Nanobody mutations against a Streptomyces flavin reductase

This site on the Streptomyces flavin reductase poses a mixed chemical problem. Hydrophobic side chains and exposed backbone on its beta strands lie among arginines and glutamates, flanked by a helix and a proline-rich loop. A binder has to cover the greasy parts while compensating any polar groups it shields from water.

Target sequence: MTVHATAAEPVTASLLRTTARCLPTGVTVVTSGLGPHVHGMTVNSFTTLSLEPPLVSFGVRHDARIRGLVERTGGFVVNVLAAEQTGLARWFANRNRPLGAESFTEVRTEGEPVTGGVRIAGTVGYFVCRAVRFIELGDHMLVVGLVQECGARENVPQLLFVNGELNAAPARPAERPRVEEQ

Starting nanobody (VHH): QVQLVESGGALVQPGGSLRLSCAASGFTDKIVVNRWYRQAPGKEREWVAGISVPSGYTSYEDSVKGRFTISRDDARNTVYLQMNSLKPEDTAVYYCAAIAYSRGSRGGVYDYWGQGTQVTVSS

Backbone model:
């Protein structure tokens, strides 16, 4: 007597995307390229992988401009967006934005590492990275970065992506006054 | 004491082939990426090809895809650039580079460069 297995319903791309929206993510702008060839792209797949060596990653489609530019340049910057930077998140996700340095005309920057990309001003934090691995995973490429320099600002609320929407992280509660001093 | 030494540059005719070598010696840090660059007279240095050391993933500048192949011999700590179907515009000084990582409190990410080897493609 052979037992017949029943197949589960196929996972569609739409179902996967809808389900993934339940998981809140930070929002980043990944930048690469040098001088007039600088490019940025909004990414919510950024994650840390390893503390020693210090490794991070983000996923991109195979045909994303940032992928080829990271390969050519050998480096990139991850800019962790603040809650006040919703406009930047939308701008660097807009497929009709100008190419190259023109897309940064209204963007204040804090630095231009020799390894490529730019540090955007006002962010919660940043990672200056060297591209050290590229892993093809289905219709995406996972770019692995070796962190050369990083930093963060205290008390700056992050931008979150959850349920398909951009939201501000909750503000950190103010420290309560000490009453025993009286 | 840490060195990258390129060799194999030569004068060749259009359509010819060359194999460049880059031998690494004196490295105590782990090399994580090797890259080839080139610089033609009057131009900026440009990236040609890269190889990730642990995985062997290779990438190429568009103008050399299908003609050039980067590879690595881990046992000899040597990276190669096989150049086929050479064109006059491939004329340049070719540099190899290594990105290395050192752990510890004074560690970090370091770039190393070779001295370059001349490739000339002319009839």

All structures and changes in binding here are computed, not measured. Numbering runs sequentially along each chain and follows no antibody scheme.

In the starting model, the binder's CDR1 and CDR2 meet the target strand around V132 and the helix carrying E71 and R72. CDR3 spans target R130, L146 and the loop at E52. Each round mutates the current lead, meaning the best design so far.

Round 1 is R35I in CDR1, which is predicted to weaken binding greatly. The arginine hydrogen-bonds to the backbone of target E71 and R72, and with isoleucine no reliable complex emerges. A short hydrocarbon side chain cannot donate those bonds, which probably explains the loss.

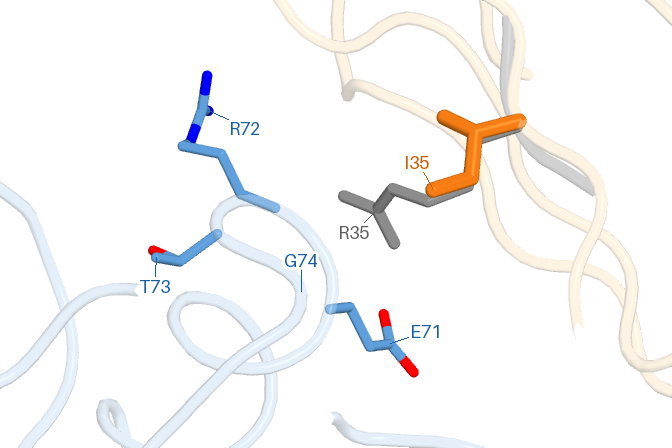
R35I overlaid on the earlier pose near target E71, R72, T73 and G74, with the old side chain gray, the new one orange and target residues blue. Each close-up shows one of several predicted models, with close polar atoms joined by dashes; a bond that most other predictions lack is treated as absent in the text.

Round 2, S55W in CDR2, is computed to be strongly favorable. Serine only grazes target R133, whereas tryptophan packs against it. An indole is a reasonable partner for arginine, though that contact may not be the whole explanation. This variant becomes the current lead.

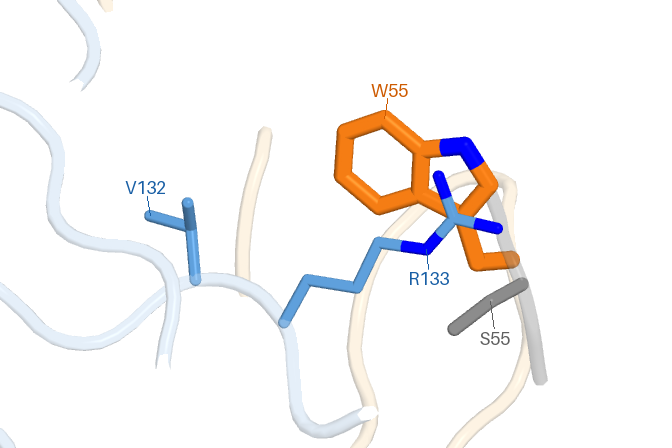
S55W beside target V132 and R133.

Round 3 tries S52F in CDR2, and the variant is far inferior by the score. The serine hydrogen-bonds to the backbone of target V132, while the mutant cannot be placed with confidence. A phenyl ring is probably too bulky so close to the strand.

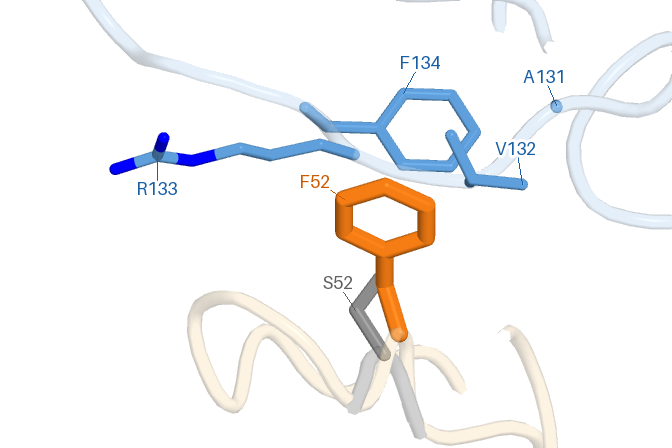
S52F overlaid on the earlier pose, with target A131 through F134.

Round 4 pairs Y57F in CDR2 with V109H in CDR3 and is expected to hurt badly. In the current lead, Y57 hydrogen-bonds to target R67 and E71 and rests on F134 and M141, while V109 lies against target L146 and Q148. The mutant has no dependable pose. The missing hydroxyl, the larger and more polar histidine, or both could be responsible.

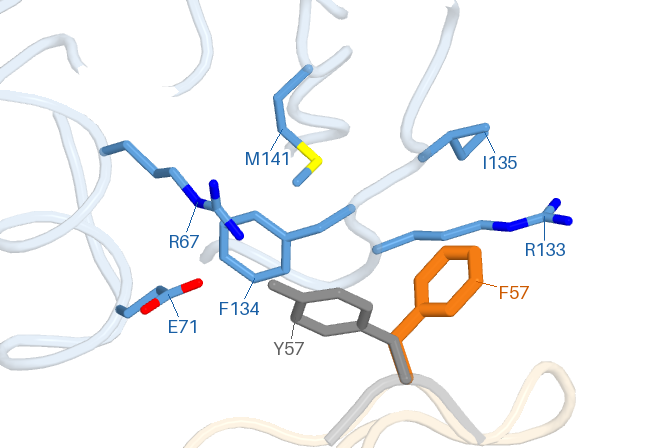
Y57F overlaid on the earlier pose near target R67, E71, F134 and M141.

In round 5, R103S in CDR3 is predicted to leave binding about the same. Arginine packs against target E52 and forms a salt bridge with it, whereas serine hardly reaches it. The ion pair may only just repay the cost of shedding water. The current lead keeps R103.

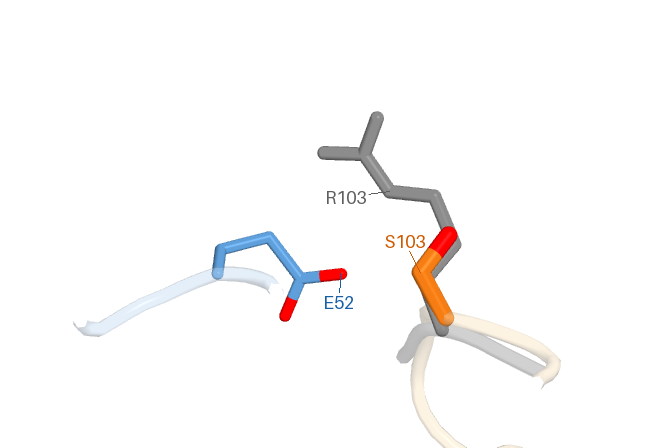
R103S beside target E52.

Round 6 combines V32L in CDR1 with I99L in CDR3, and together they are predicted to strengthen binding. The partners stay the same, target V132 for position 32 and target R130 for position 99. Leucine may fit these surfaces more snugly, but neither mutation can be credited separately. Both are carried forward.

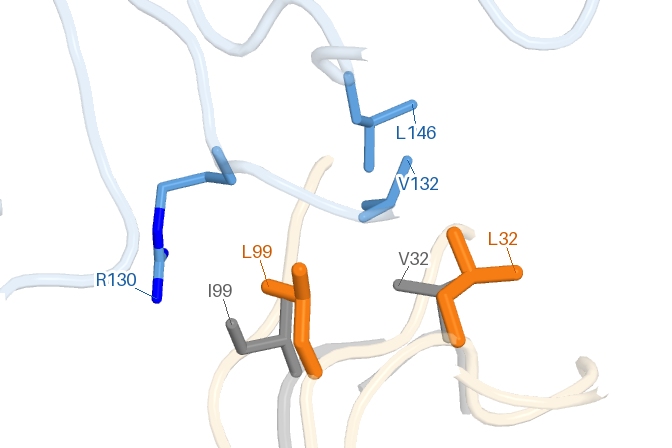
V32L and I99L with target R130, V132 and L146.

Round 7, W55D, is superior to the current lead by the score. Aspartate keeps the packing against target R133, adds a salt bridge to it and hydrogen-bonds to the backbone of target F134. Binder P54 now also leans on R133. The charges are complementary, though that does not establish the cause of the gain. D55 joins the current lead.

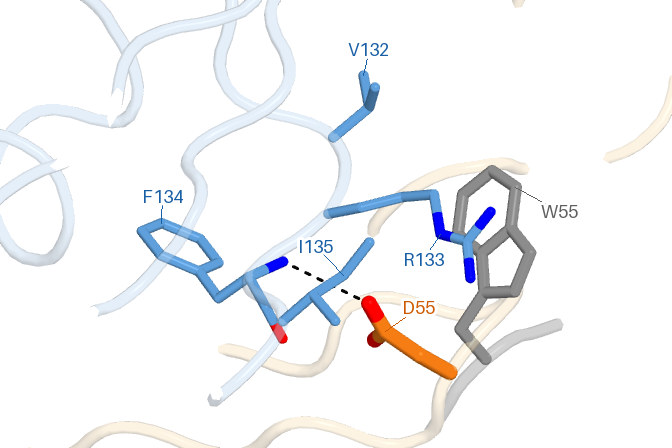
W55D with target V132 through I135.

Round 8 repeats S52F on this newer background, where it is computed to be highly unfavorable. The ring trades serine's backbone hydrogen bond for packing on target V132 and R133, and the whole binder shifts. Binder R35 leaves the helix for the backbone of target A131, and binder L32 moves from target V132 to L146. Making room for the ring apparently displaces the rest of the interface.

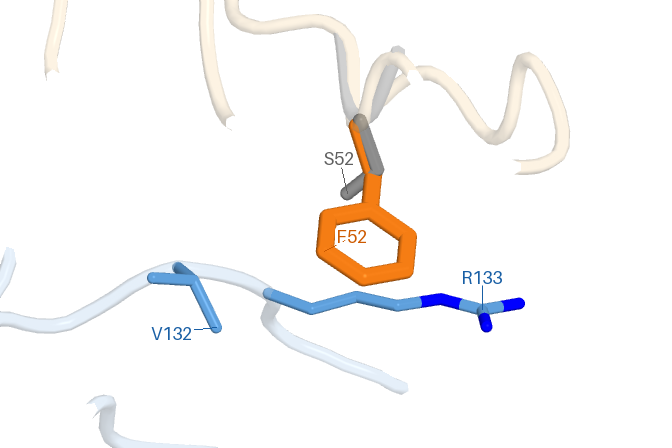
S52F near target V132 and R133, with the old binder overlaid on the new pose.

Round 9 brings D55E together with Y101F in CDR3, a pair predicted to weaken binding sharply. No trustworthy pose results. Glutamate lengthens the side chain facing target R133. Phenylalanine removes the hydroxyl that bonds to target E52, from a ring that sits on target E52, P53, P54 and L146. Both mutations look conservative, and their effects cannot be separated here.

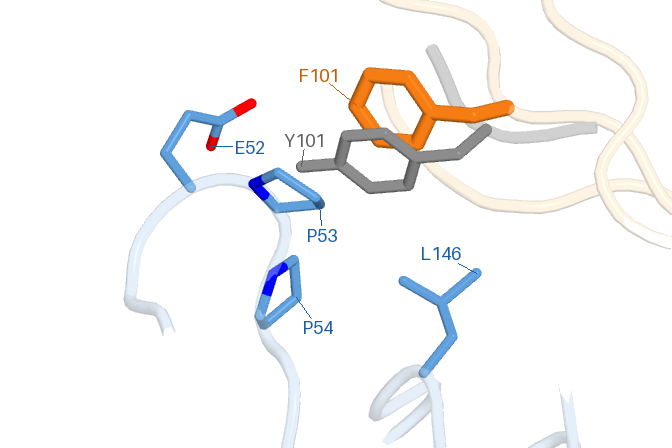
Y101F overlaid on the earlier pose, with target E52, P53, P54 and L146.

In round 10, V33D in CDR1 is expected to hurt a great deal. The valine packs against target V132, and the aspartate variant finds no convincing binding mode. The likely cost is pressing a charge against a hydrophobic side chain.

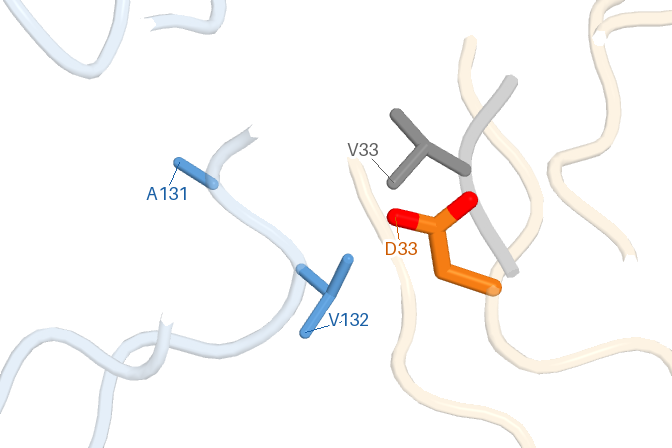
V33D beside target A131 and V132.

Round 11, D55E with Y57E, is inferior by the score. E55 keeps the salt bridge to target R133 but loses the bond to the F134 backbone. E57 also turns to R133, abandoning tyrosine's contacts with target R67, E71, F134 and M141, and binder S52 loses its backbone bond. An extra ion pair seems a poor exchange for all this.

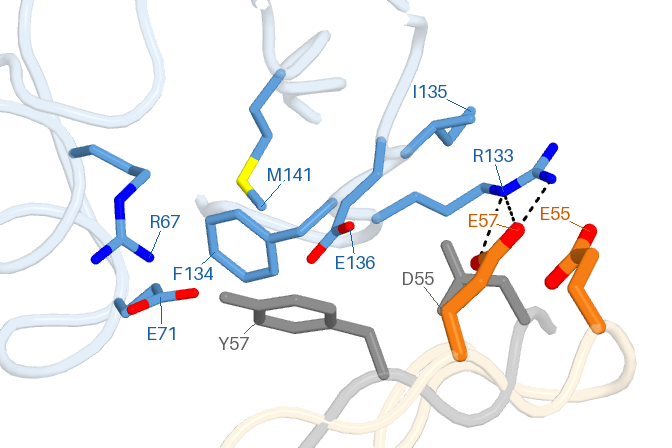
Y57E and D55E near target R67, E71, R133, F134 and M141.

Round 12 is R35D, computed to be very unfavorable. The model no longer settles on a pose. Aspartate is short and cannot donate hydrogen bonds as arginine does, and it probably faces carbonyl oxygens at target E71 and R72.

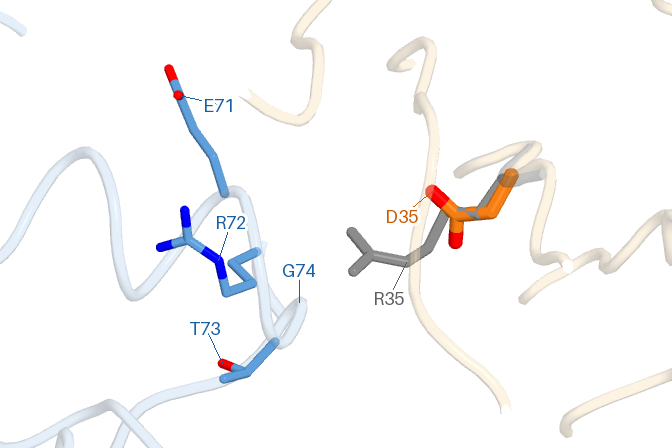
R35D overlaid on the earlier pose, with target E71 through G74.

Round 13 combines S52I and L99V and comes out about level by the score. Isoleucine replaces the backbone hydrogen bond with packing on target V132 and F134, while valine scarcely contacts target R130. Binder P54 and D55 also lose some contact with the strand. New packing may offset these losses, so the serine's bond looks replaceable, at least in this pairing. Neither mutation is kept.

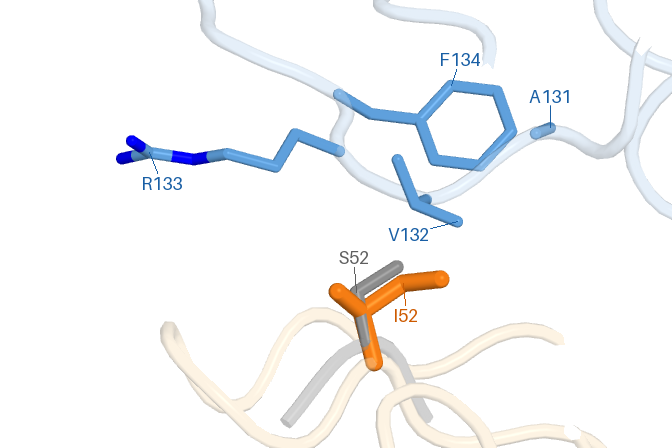
S52I with target A131 through F134.

In round 14, D55G is computed to be roughly neutral. Glycine only brushes target R133, giving up the salt bridge and the bond to the F134 backbone. Those contacts therefore do not explain the ranking at this position, especially since serine also made little contact. Loop conformation may play a part. D55 stays.

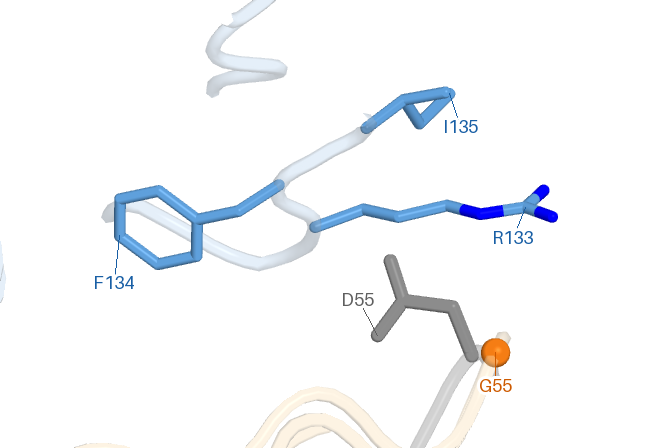
D55G with target R133, F134 and I135.

Round 15, R35T, is predicted to weaken binding severely. The complex again cannot be modelled with confidence. Threonine can donate a hydrogen bond but presumably cannot reach the backbone of target E71 and R72. Taken with isoleucine and aspartate, it suggests a need for a long donor.

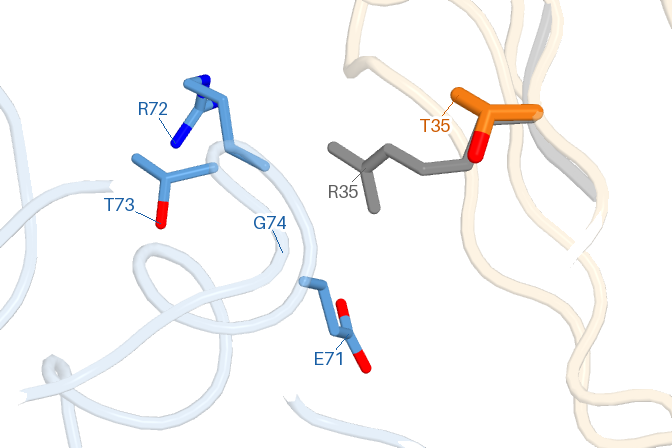
R35T overlaid on the earlier pose, with target E71 through G74.

Round 16 tests Y57L with L99F, and the pair is much inferior by the score. Leucine loses the hydrogen bonds to target R67 and E71 and keeps only a glancing contact with F134. F99 still lies against target R130, but binder R35 loses its bond to target R72, and D55 its bond to F134. Losing tyrosine is a plausible cause, although the bulkier F99 may contribute.

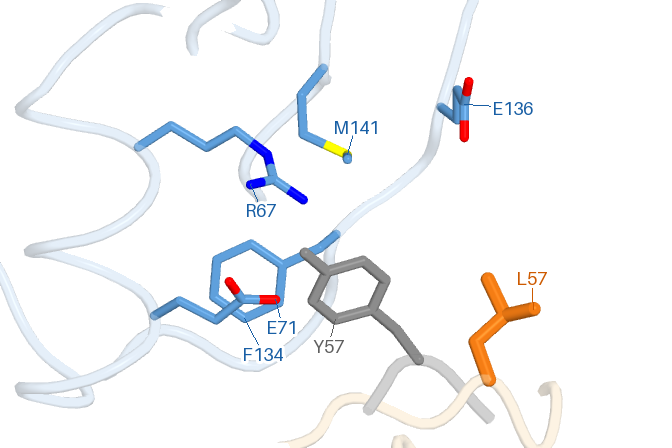
Y57L with target R67, E71, F134, E136 and M141.

In round 17, Y101E is expected to hurt. Tyrosine's hydrogen bond and broad packing over the target loop and L146 dwindle to a faint touch on P53, and binder R103 stops packing against target E52. Lost ring surface and repulsion from E52 are both likely factors.

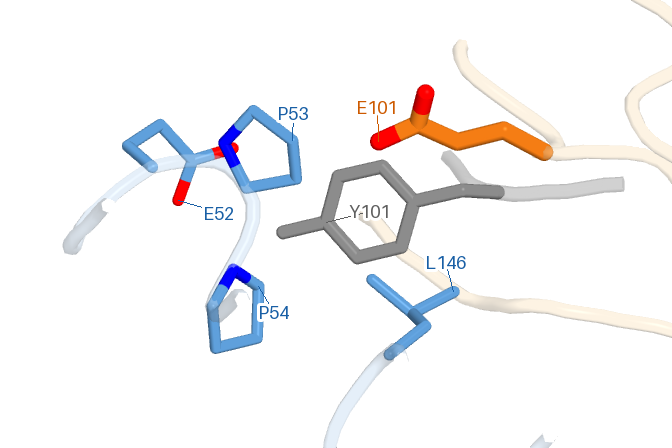
Y101E with target E52, P53, P54 and L146.

Round 18, R103P, is predicted to make little difference. Proline gives up the salt bridge and hardly meets target E52. As with serine, this suggests that the arginine adds little, and the current lead is unchanged.

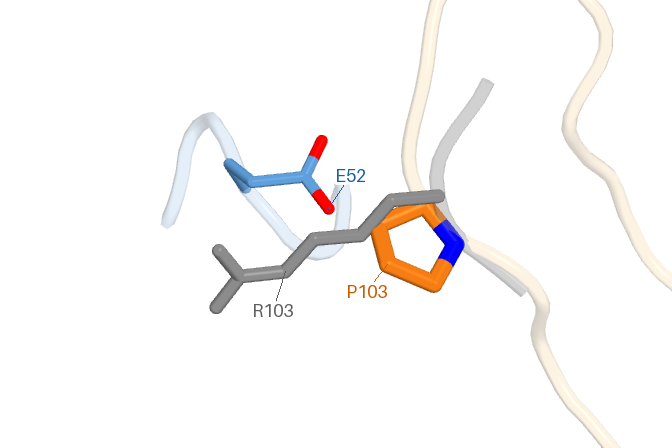
R103P beside target E52.

The best design overall carries V32L, S55D and I99L relative to the start. It is far superior to the start by the score, and its interface is predicted with confidence.

Final sequence: QVQLVESGGALVQPGGSLRLSCAASGFTDKILVNRWYRQAPGKEREWVAGISVPDGYTSYEDSVKGRFTISRDDARNTVYLQMNSLKPEDTAVYYCAALAYSRGSRGGVYDYWGQGTQVTVSS

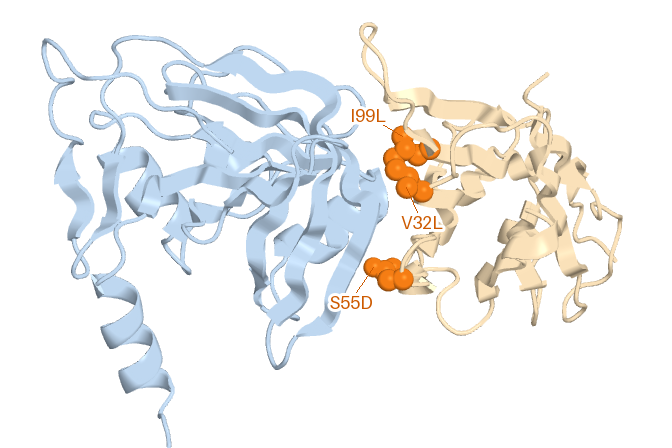
The final complex, with the target pale blue, the binder pale orange and the side chains that differ from the start as orange spheres.

For this target, the predictions favor a long hydrogen-bond donor at binder position 35, where arginine reaches the helix backbone at target E71 and R72. They also favor tyrosines at 57 and 101, each combining ring packing with polar bonds. Y57 links the target helix to F134 and M141, and Y101 covers the target's E52 loop and L146. The case for Y57 is less direct, since it is only ever mutated alongside another residue.

Along the strands, the preference is for aliphatic side chains, with binder L32 and V33 on target V132 and binder L99 on target R130. Position 52 takes serine, or isoleucine when paired with V99. At 55, aspartate and glycine do about equally well, and position 103 is permissive. Binder W47, S59 and E61 contact the target helix and binder D111 pairs with target R130, but their importance is untested, and that of binder V109 is not isolated.

The predictions argue against shortening R35, placing an acid at 33 or 101, or putting a bulky ring at 52. They also give little reason to trade tyrosine's contacts for another salt bridge.